Mutating a minibinder against a GNAT acetyltransferase

The starting design was a helical minibinder of 82 residues, set against the helices, a strand and nearby loops of an acetyltransferase (GNAT) domain-containing protein from Alphaproteobacteria. Every structure and binding outcome here was computed by a prediction model, not measured experimentally.

Target sequence: MDQPNYRIEPQTPPLGDFLRLRKITGLTVYSEEAAQEGLKGTIAAATVYYGEQVVGIGRLVGDGGCVFVICDIAVDPVHQGNGLGKAIMASLMDYVQNNLKSKAYVMIIADLPANKLYEQFGFEATAPDSIGMAYRVP

Starting binder: NDVFDPDDPNDRAFLRLAQRAKENGMTFLELLRKLWDKASAGSEAAAELHSLIFSDTSDVSDDEKLARAQRMDELFDEVMSQ

Predicted structure:
């Protein structure tokens, strides 16, 4: 009898797994203090388990009412190609669609070509009226 | 590949499954958790549907993806009837 491989939960990623998954996927590694404080700001999350091991994460952060960002989508390279990122994104968008107030503004910085898939969730590029801009604190 | 491709039949089936969950009063997360619980309790249909959702499609032809999509629809109906 086949057993399910992956269990997805709406819980905030544990600090250690958050830091580890960002490191092994090539994302910026925050200080433990910044990550601990940042995780407190989690509005919604998806955390994917393989057995007891956290192998995928994603978060929705924001002010709780008006402005939100989907961020920190990371899947352990060993488990990539199994649809985990898609399930994480779909789960976060279910939260957005069912819980956020009318006119809430949800942003994502999309690595190309992922922008085409986000359009199916209703995202639109802000160009040409505006562009996304980013600053990394040294 | 964990990035959605709108031309990929498996990705279209994934998004359709999310829409069917919504039509049945569930979020996609609630559907995934229901599949986990039912499969853990011995439902073969839930286990197969879960496996198809979390499958590696890197070596799967478009024709096979379409067949899997139809199978996913049948399994959804079976699971909802349990």
């Amino acid at each position: 009898m086949d057993q399910p491989n992956y269990r997805i939960e709406p819980q905030t990623p544990p600090l250690g797994d958050f830091l580890r998954l960002r490191k092994i996927t090539g994302l910026t590694v925050y200080s433990e203090e910044a990550a601990q404080e940042g995780l407190k700001g989690t509005i919604a999350a998806a955390t994917v388990y393989y057995g007891e091991q956290v192998v995928g994460i994603g978060r929705l952060v924001g002010d709780g009412g008006c402005v939100f960002v989907i961020c920190d989508i990371a899947v352990d390279p060993v488990h990539q190609g199994n649809g985990l990122g898609k399930a994480i994104m779909a789960s976060l968008m279910d939260y957005v669609q069912n819980n956020l107030k009318s006119k809430a503004y949800v942003m994502i910085i999309a690595d190309l070509p992922a922008n085409k898939l986000y359009e199916q969730f209703g995202f639109e590029a802000t160009a040409p009226d505006s562009i996304g801009m980013a600053y990394r604190v040294p | 590949n964990d990035v959605f491709d709108p031309d990929d039949p498996n990705d279209r089936a994934f998004l359709r499954l999310a829409q069917r969950a919504k039509e049945n009063g569930m979020t996609f997360l609630e559907l995934l958790r229901k599949l986990w619980d039912k499969a853990s309790a011995g439902s073969e249909a839930a286990a197969e549907l879960h496996s198809l959702i979390f499958s590696d499609t890197s070596d799967v032809s478009d024709d096979e993806k379409l067949a899997r999509a139809q199978r996913m629809d049948e399994l959804f109906d079976e699971v909802m009837s349990q």

The binder's opening loop and first helix lay against target K86, L117 and F121. Its second helix reached from target A90 and D94 across the strand at R7 to E9, and its third met target P4, Y6, L84 and A87. Each trial mutated the best design so far, called the incumbent, and mutations always refer to the binder.

Trial 1 was V3E + W36Y in shorthand, written here as V3→E + W36→Y. Loop residue V3 had grazed target K86 and L117, while W36, in the second helix, lay on target P4, Y6 and R7. With this pair, the binder was predicted to grip better, and it became the incumbent. Y36 kept those partners, and E3 made a backbone hydrogen bond to target K86. Either could have helped.

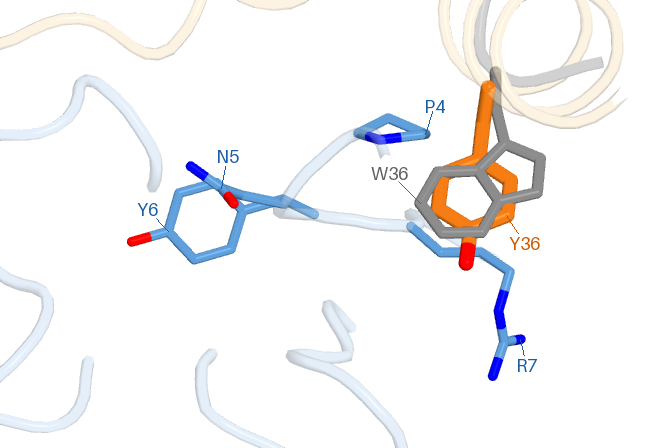
W36→Y beside target P4, N5, Y6 and R7, with the old side chain gray, the new one orange and target residues blue. Each close-up shows one of several predicted models, with close polar atoms joined by dashes; some don't hold up in repeat predictions, and the text doesn't count them.

Trial 2 was L29→N + F54→T. L29, in the second helix, had touched target I8, E9, P10 and S91, and F54, in the third, target Y6, L84 and A87. Due to these mutations, the modelled interaction was severely undermined. No reliable pose emerged, perhaps because small polar side chains could not cover these largely hydrophobic patches.

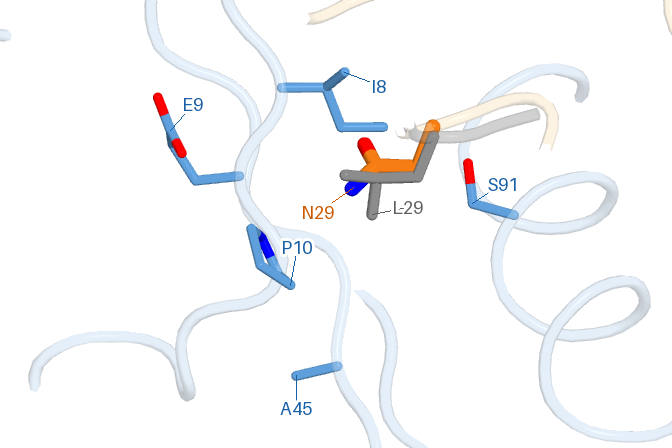
L29→N laid onto the earlier pose, with target I8, E9, P10, A45 and S91.

Trial 3 was E3→Q + F28→N. E3 had bonded to target K86, while F28, in the second helix, rested on target A90 and D94. Basically, the pair pushed predicted binding downward. The binder's placement became uncertain, plausibly through loss of the aromatic ring.

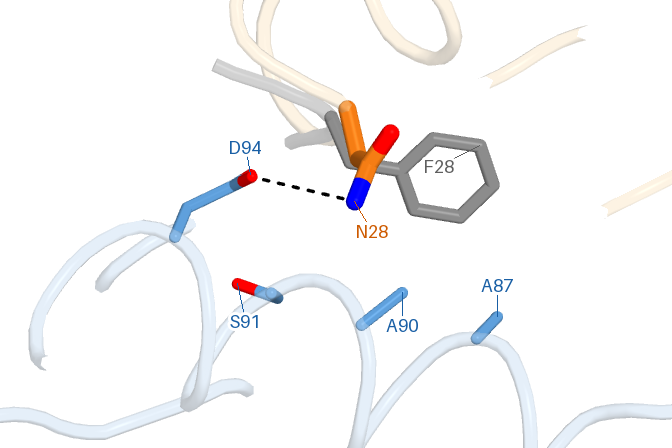
F28→N with target A87, A90, S91 and D94.

Trial 4 was D2→N + L29→E. D2 had brushed target G85 and K86, and L29 covered the target strand. With these mutations, predicted affinity fell sharply. There was no dependable pose to inspect, but putting a carboxylate near target I8 and E9 could be costly.

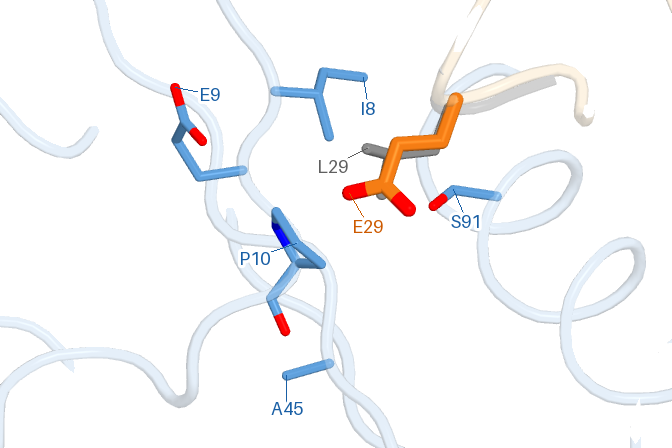
L29→E with target I8, E9, P10, A45 and S91.

Trial 5 was F4→E + D56→S, both in loops. F4 had leaned on target K86, L117 and Q120, and D56 skimmed target G81 and N82. With both changes, the binder was predicted to grip about the same, and the incumbent stayed. E4 held no lasting contact, while S56 gained a backbone hydrogen bond to target N82, possibly compensating.

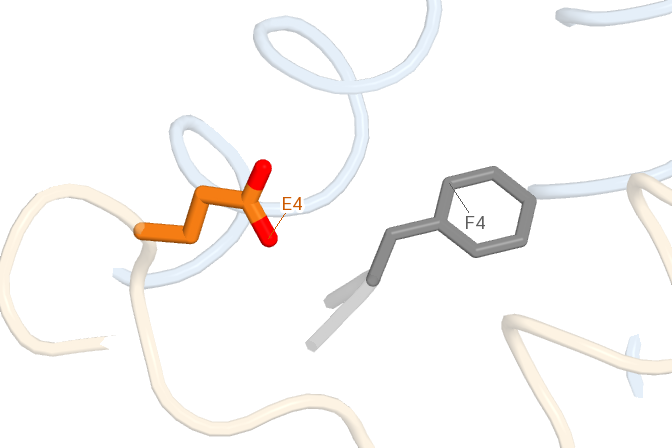
F4→E, with the old binder laid onto the new pose.

Trial 6 was A18→Y + D56→N. A18, in the first helix, had no regular partner, and D56 still skimmed the target loop. Due to this pair, the predicted interaction was reinforced, and both were kept. Y18 lay against target A90, D94 and F121 and hydrogen-bonded to D94 and Q97, while N56 bonded to the backbone of target G81. Tyrosine probably suited this hydrophobic patch with a polar rim, though N56 may have contributed.

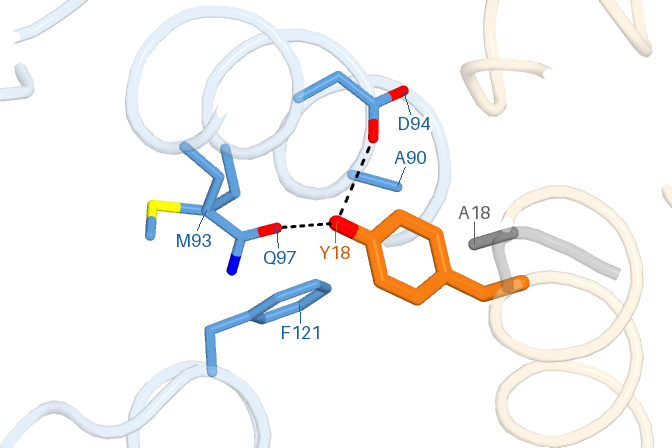
A18→Y with target A90, M93, D94, Q97 and F121.

Trial 7 was K22→Y + E44→P. K22, in the first helix, had just reached target Q97, and E44, in the third, touched target M1. Basically, these mutations pushed computed binding upward, giving a new incumbent. Y22 hydrogen-bonded to target D94 and N98, Y18 gave up its bond to target D94, and P44 made no lasting contact. The new bonds offer one explanation, although proline could also have stiffened the binder.

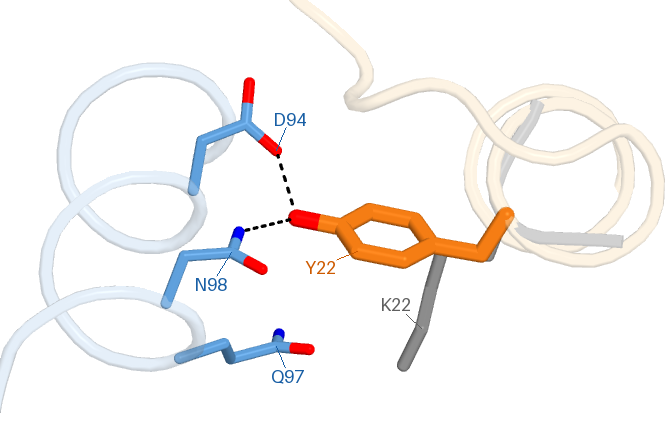
K22→Y with target D94, Q97 and N98.

Trial 8 was L32→I + F54→M. L32, in the second helix, had met target I8, and F54 target Y6, L84 and A87. With this pair, predicted affinity fell steeply. I32 still met target I8, and M54 touched target Y6, I8 and A87. Such similar contacts explain little, though exact shape may matter here.

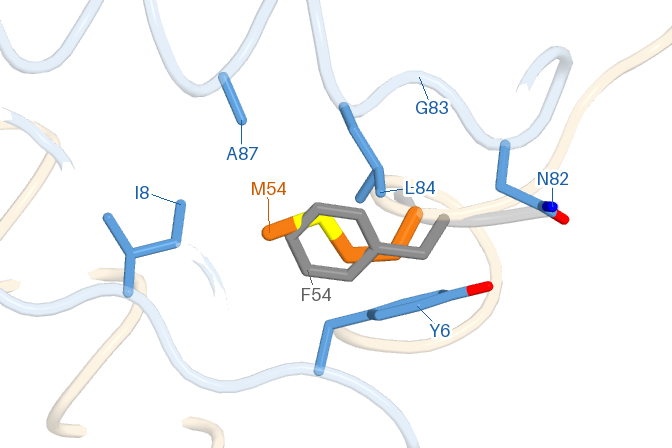
F54→M with target Y6, I8, N82, G83, L84 and A87.

Trial 9 was N1→R + E3→M. N1 had grazed target Q80, and E3 by now rested on target P113. With these changes, the binder was predicted to grip far worse. R1 found no partner, M3 touched target A114, and F4 lost target K116 and Q120. A more positive loop may have sat poorly near the target's lysines.

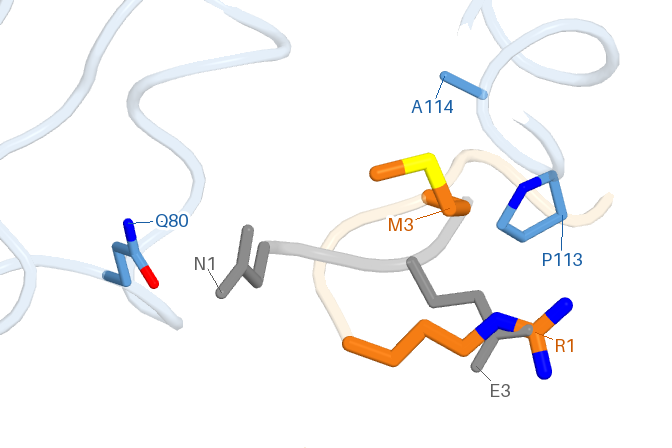
N1→R + E3→M with target Q80, P113 and A114.

Trial 10 was D2→S + F4→K. D2 had hydrogen-bonded to the backbone of target G81 and G83, and F4 lay across target K86, K116, L117 and Q120. Due to the pair, the modelled interaction was undermined. Neither replacement held a contact. Since F4 had been expendable in trial 5, the lost D2 bonds or the more positive charge may have mattered.

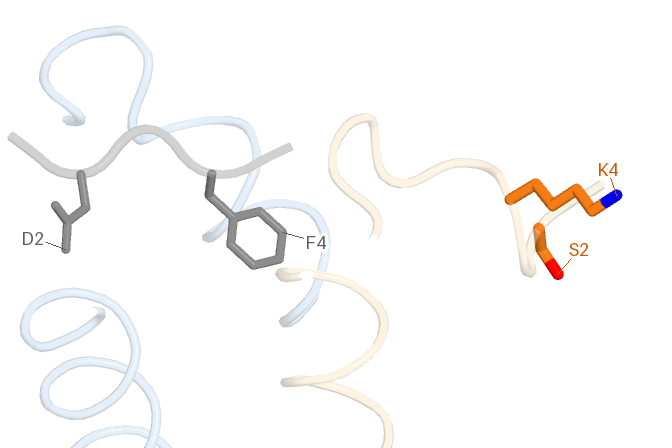
D2→S + F4→K, with the old binder laid onto the new pose.

Trial 11 was Y18→A + Y22→K. Between them, the tyrosines had engaged target A90, D94, Q97, N98 and F121. Basically, this reversion pushed predicted binding far downward. A18 lost touch, and K22 only brushed target N98. Because N56 and P44 remained, this supported the tyrosines' value as a pair.

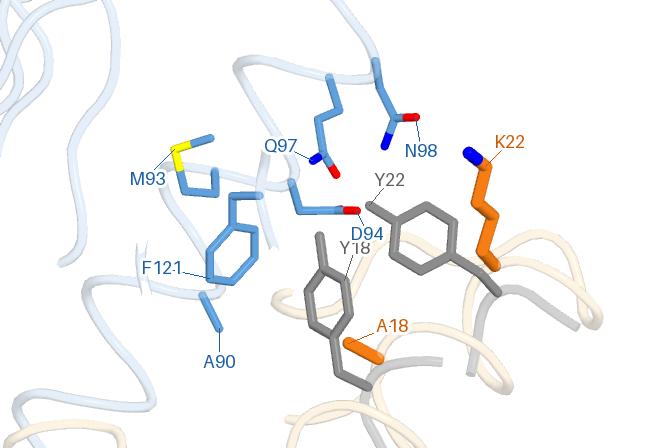
Y18→A + Y22→K with target A90, M93, D94, Q97, N98 and F121.

Trial 12 was F4→M + Y18→M. F4 had spanned target K86, K116, L117 and Q120, and Y18 met target A90, F121 and Q97. With two methionines, predicted affinity fell greatly. M4 kept only target K86 and L117. M18 preserved its packing, but the hydrogen bonds to target Q97 and, from Y22, to target N98 disappeared, suggesting a role for the Y18 hydroxyl.

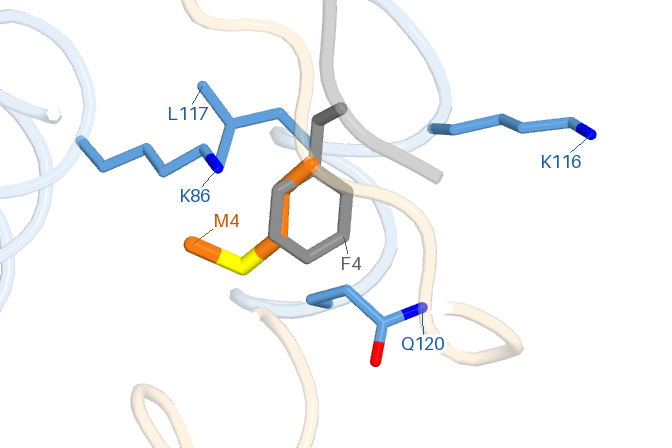
F4→M with target K86, K116, L117 and Q120.

Trial 13 was P6→V + L15→F. Loop residue P6 had skimmed target K116 and Q120, and L15, in the first helix, touched target Q120. With this pair, the binder was expected to grip worse. Both replacements met target Q120, and F15 added target F121, so the contacts do not readily explain the decline. Losing proline may have loosened the loop.

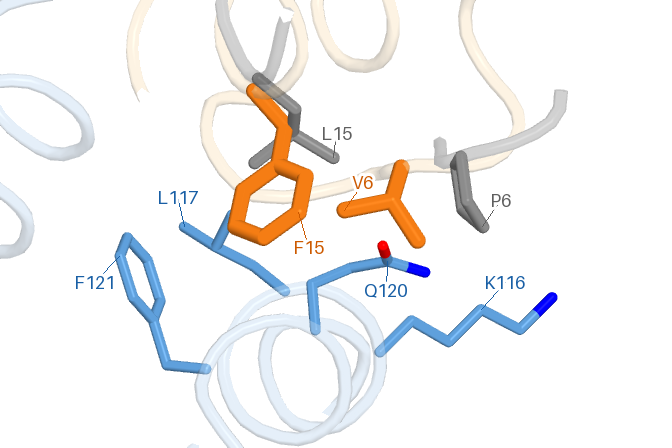
P6→V + L15→F with target K116, L117, Q120 and F121.

Trial 14 was L15→M + S43→N. L15 had rested on target Q120, while loop residue S43 had no regular partner. Due to these mutations, the predicted interaction was reinforced, and the variant became the incumbent. M15 reached target Q120 and F121, and N43 remained unengaged. F15 had reached both too, so methionine's flexibility may have allowed a better fit, though neither was tested alone.

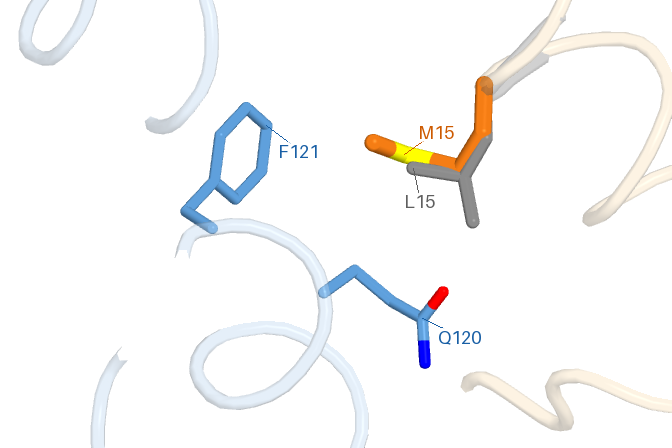
L15→M with target Q120 and F121.

Trial 15 was S55→A + D59→G, both loop positions. S55 had grazed target G81 and N82, and D59 had no stable contact. Basically, the pair pushed predicted binding nowhere and was not kept. Binder T57 gained a backbone hydrogen bond with target G81 while binder H50 lost its bond to target N5, perhaps an even trade.

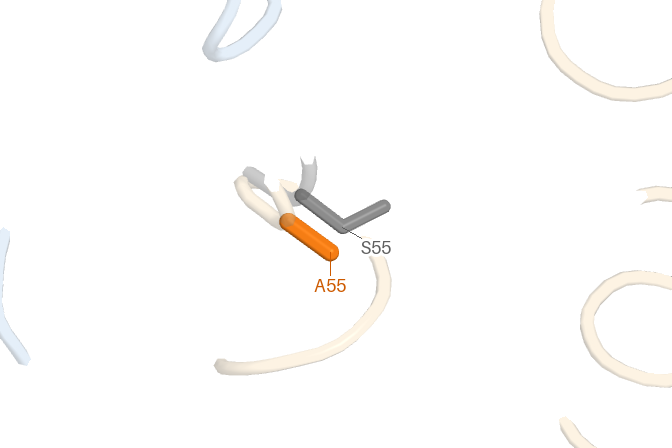
S55→A, with no target residue near enough to draw.

Trial 16 was L17→V + S55→A. L17, in the first helix, had no lasting contact, and S55 lay at the interface's edge. With these mutations, predicted affinity stayed about where it was, leaving the incumbent in place. Neither replacement gained a partner, which may explain the indifference.

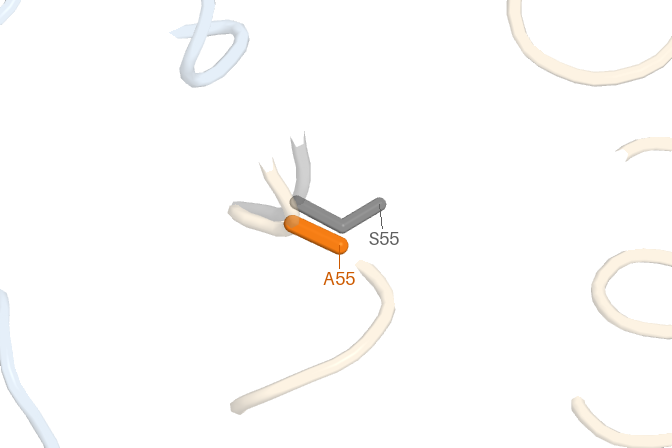
S55→A in close-up, without target residues.

Trial 17 was S40→N + S55→A. S40, in the second helix, had brushed target Q3 and P4, and S55 target G81 and N82. With this pair, the binder was predicted to grip about the same, and the incumbent stood. N40 held no contact and A55 remained marginal, suggesting that both positions were peripheral.

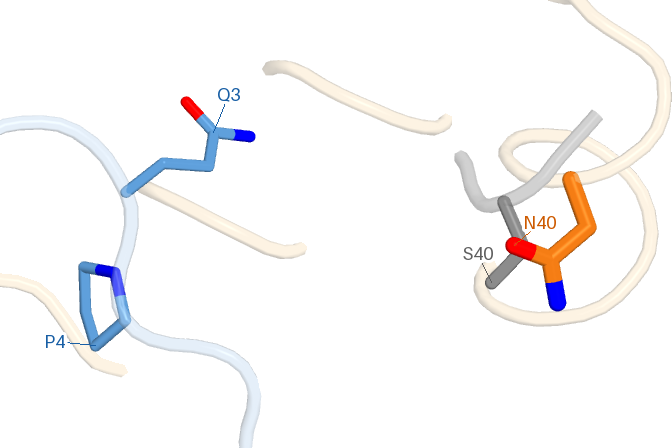
S40→N with target Q3 and P4.

The best design came from trial 14 and carried V3→E + L15→M + A18→Y + K22→Y + W36→Y + S43→N + E44→P + D56→N. It was predicted to bind far better than the start, with a confidently modelled interface.

Final binder: NDEFDPDDPNDRAFMRLYQRAYENGMTFLELLRKLYDKASAGNPAAAELHSLIFSNTSDVSDDEKLARAQRMDELFDEVMSQ

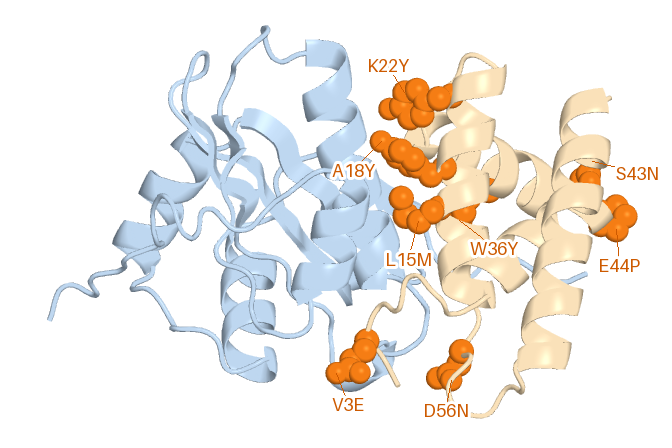
The final complex, with the target pale blue, the binder pale orange and side chains that differ from the start as orange spheres.

The predictions favored a hydrophobic core of binder F28, L29, L32 and F54 over target Y6, I8, A87 and A90, flanked by binder Y36 and H50 on target P4. They favored tyrosines at binder positions 18 and 22, reaching target D94, Q97 and N98, and probably methionine at 15 beside target F121. Salt bridges from binder D11 to target K86 and binder R33 to target E9 persisted but were never tested. As far as paired mutations can show, the changes to avoid were polar or reshaped core side chains, loss of those tyrosines, and a more positive opening loop.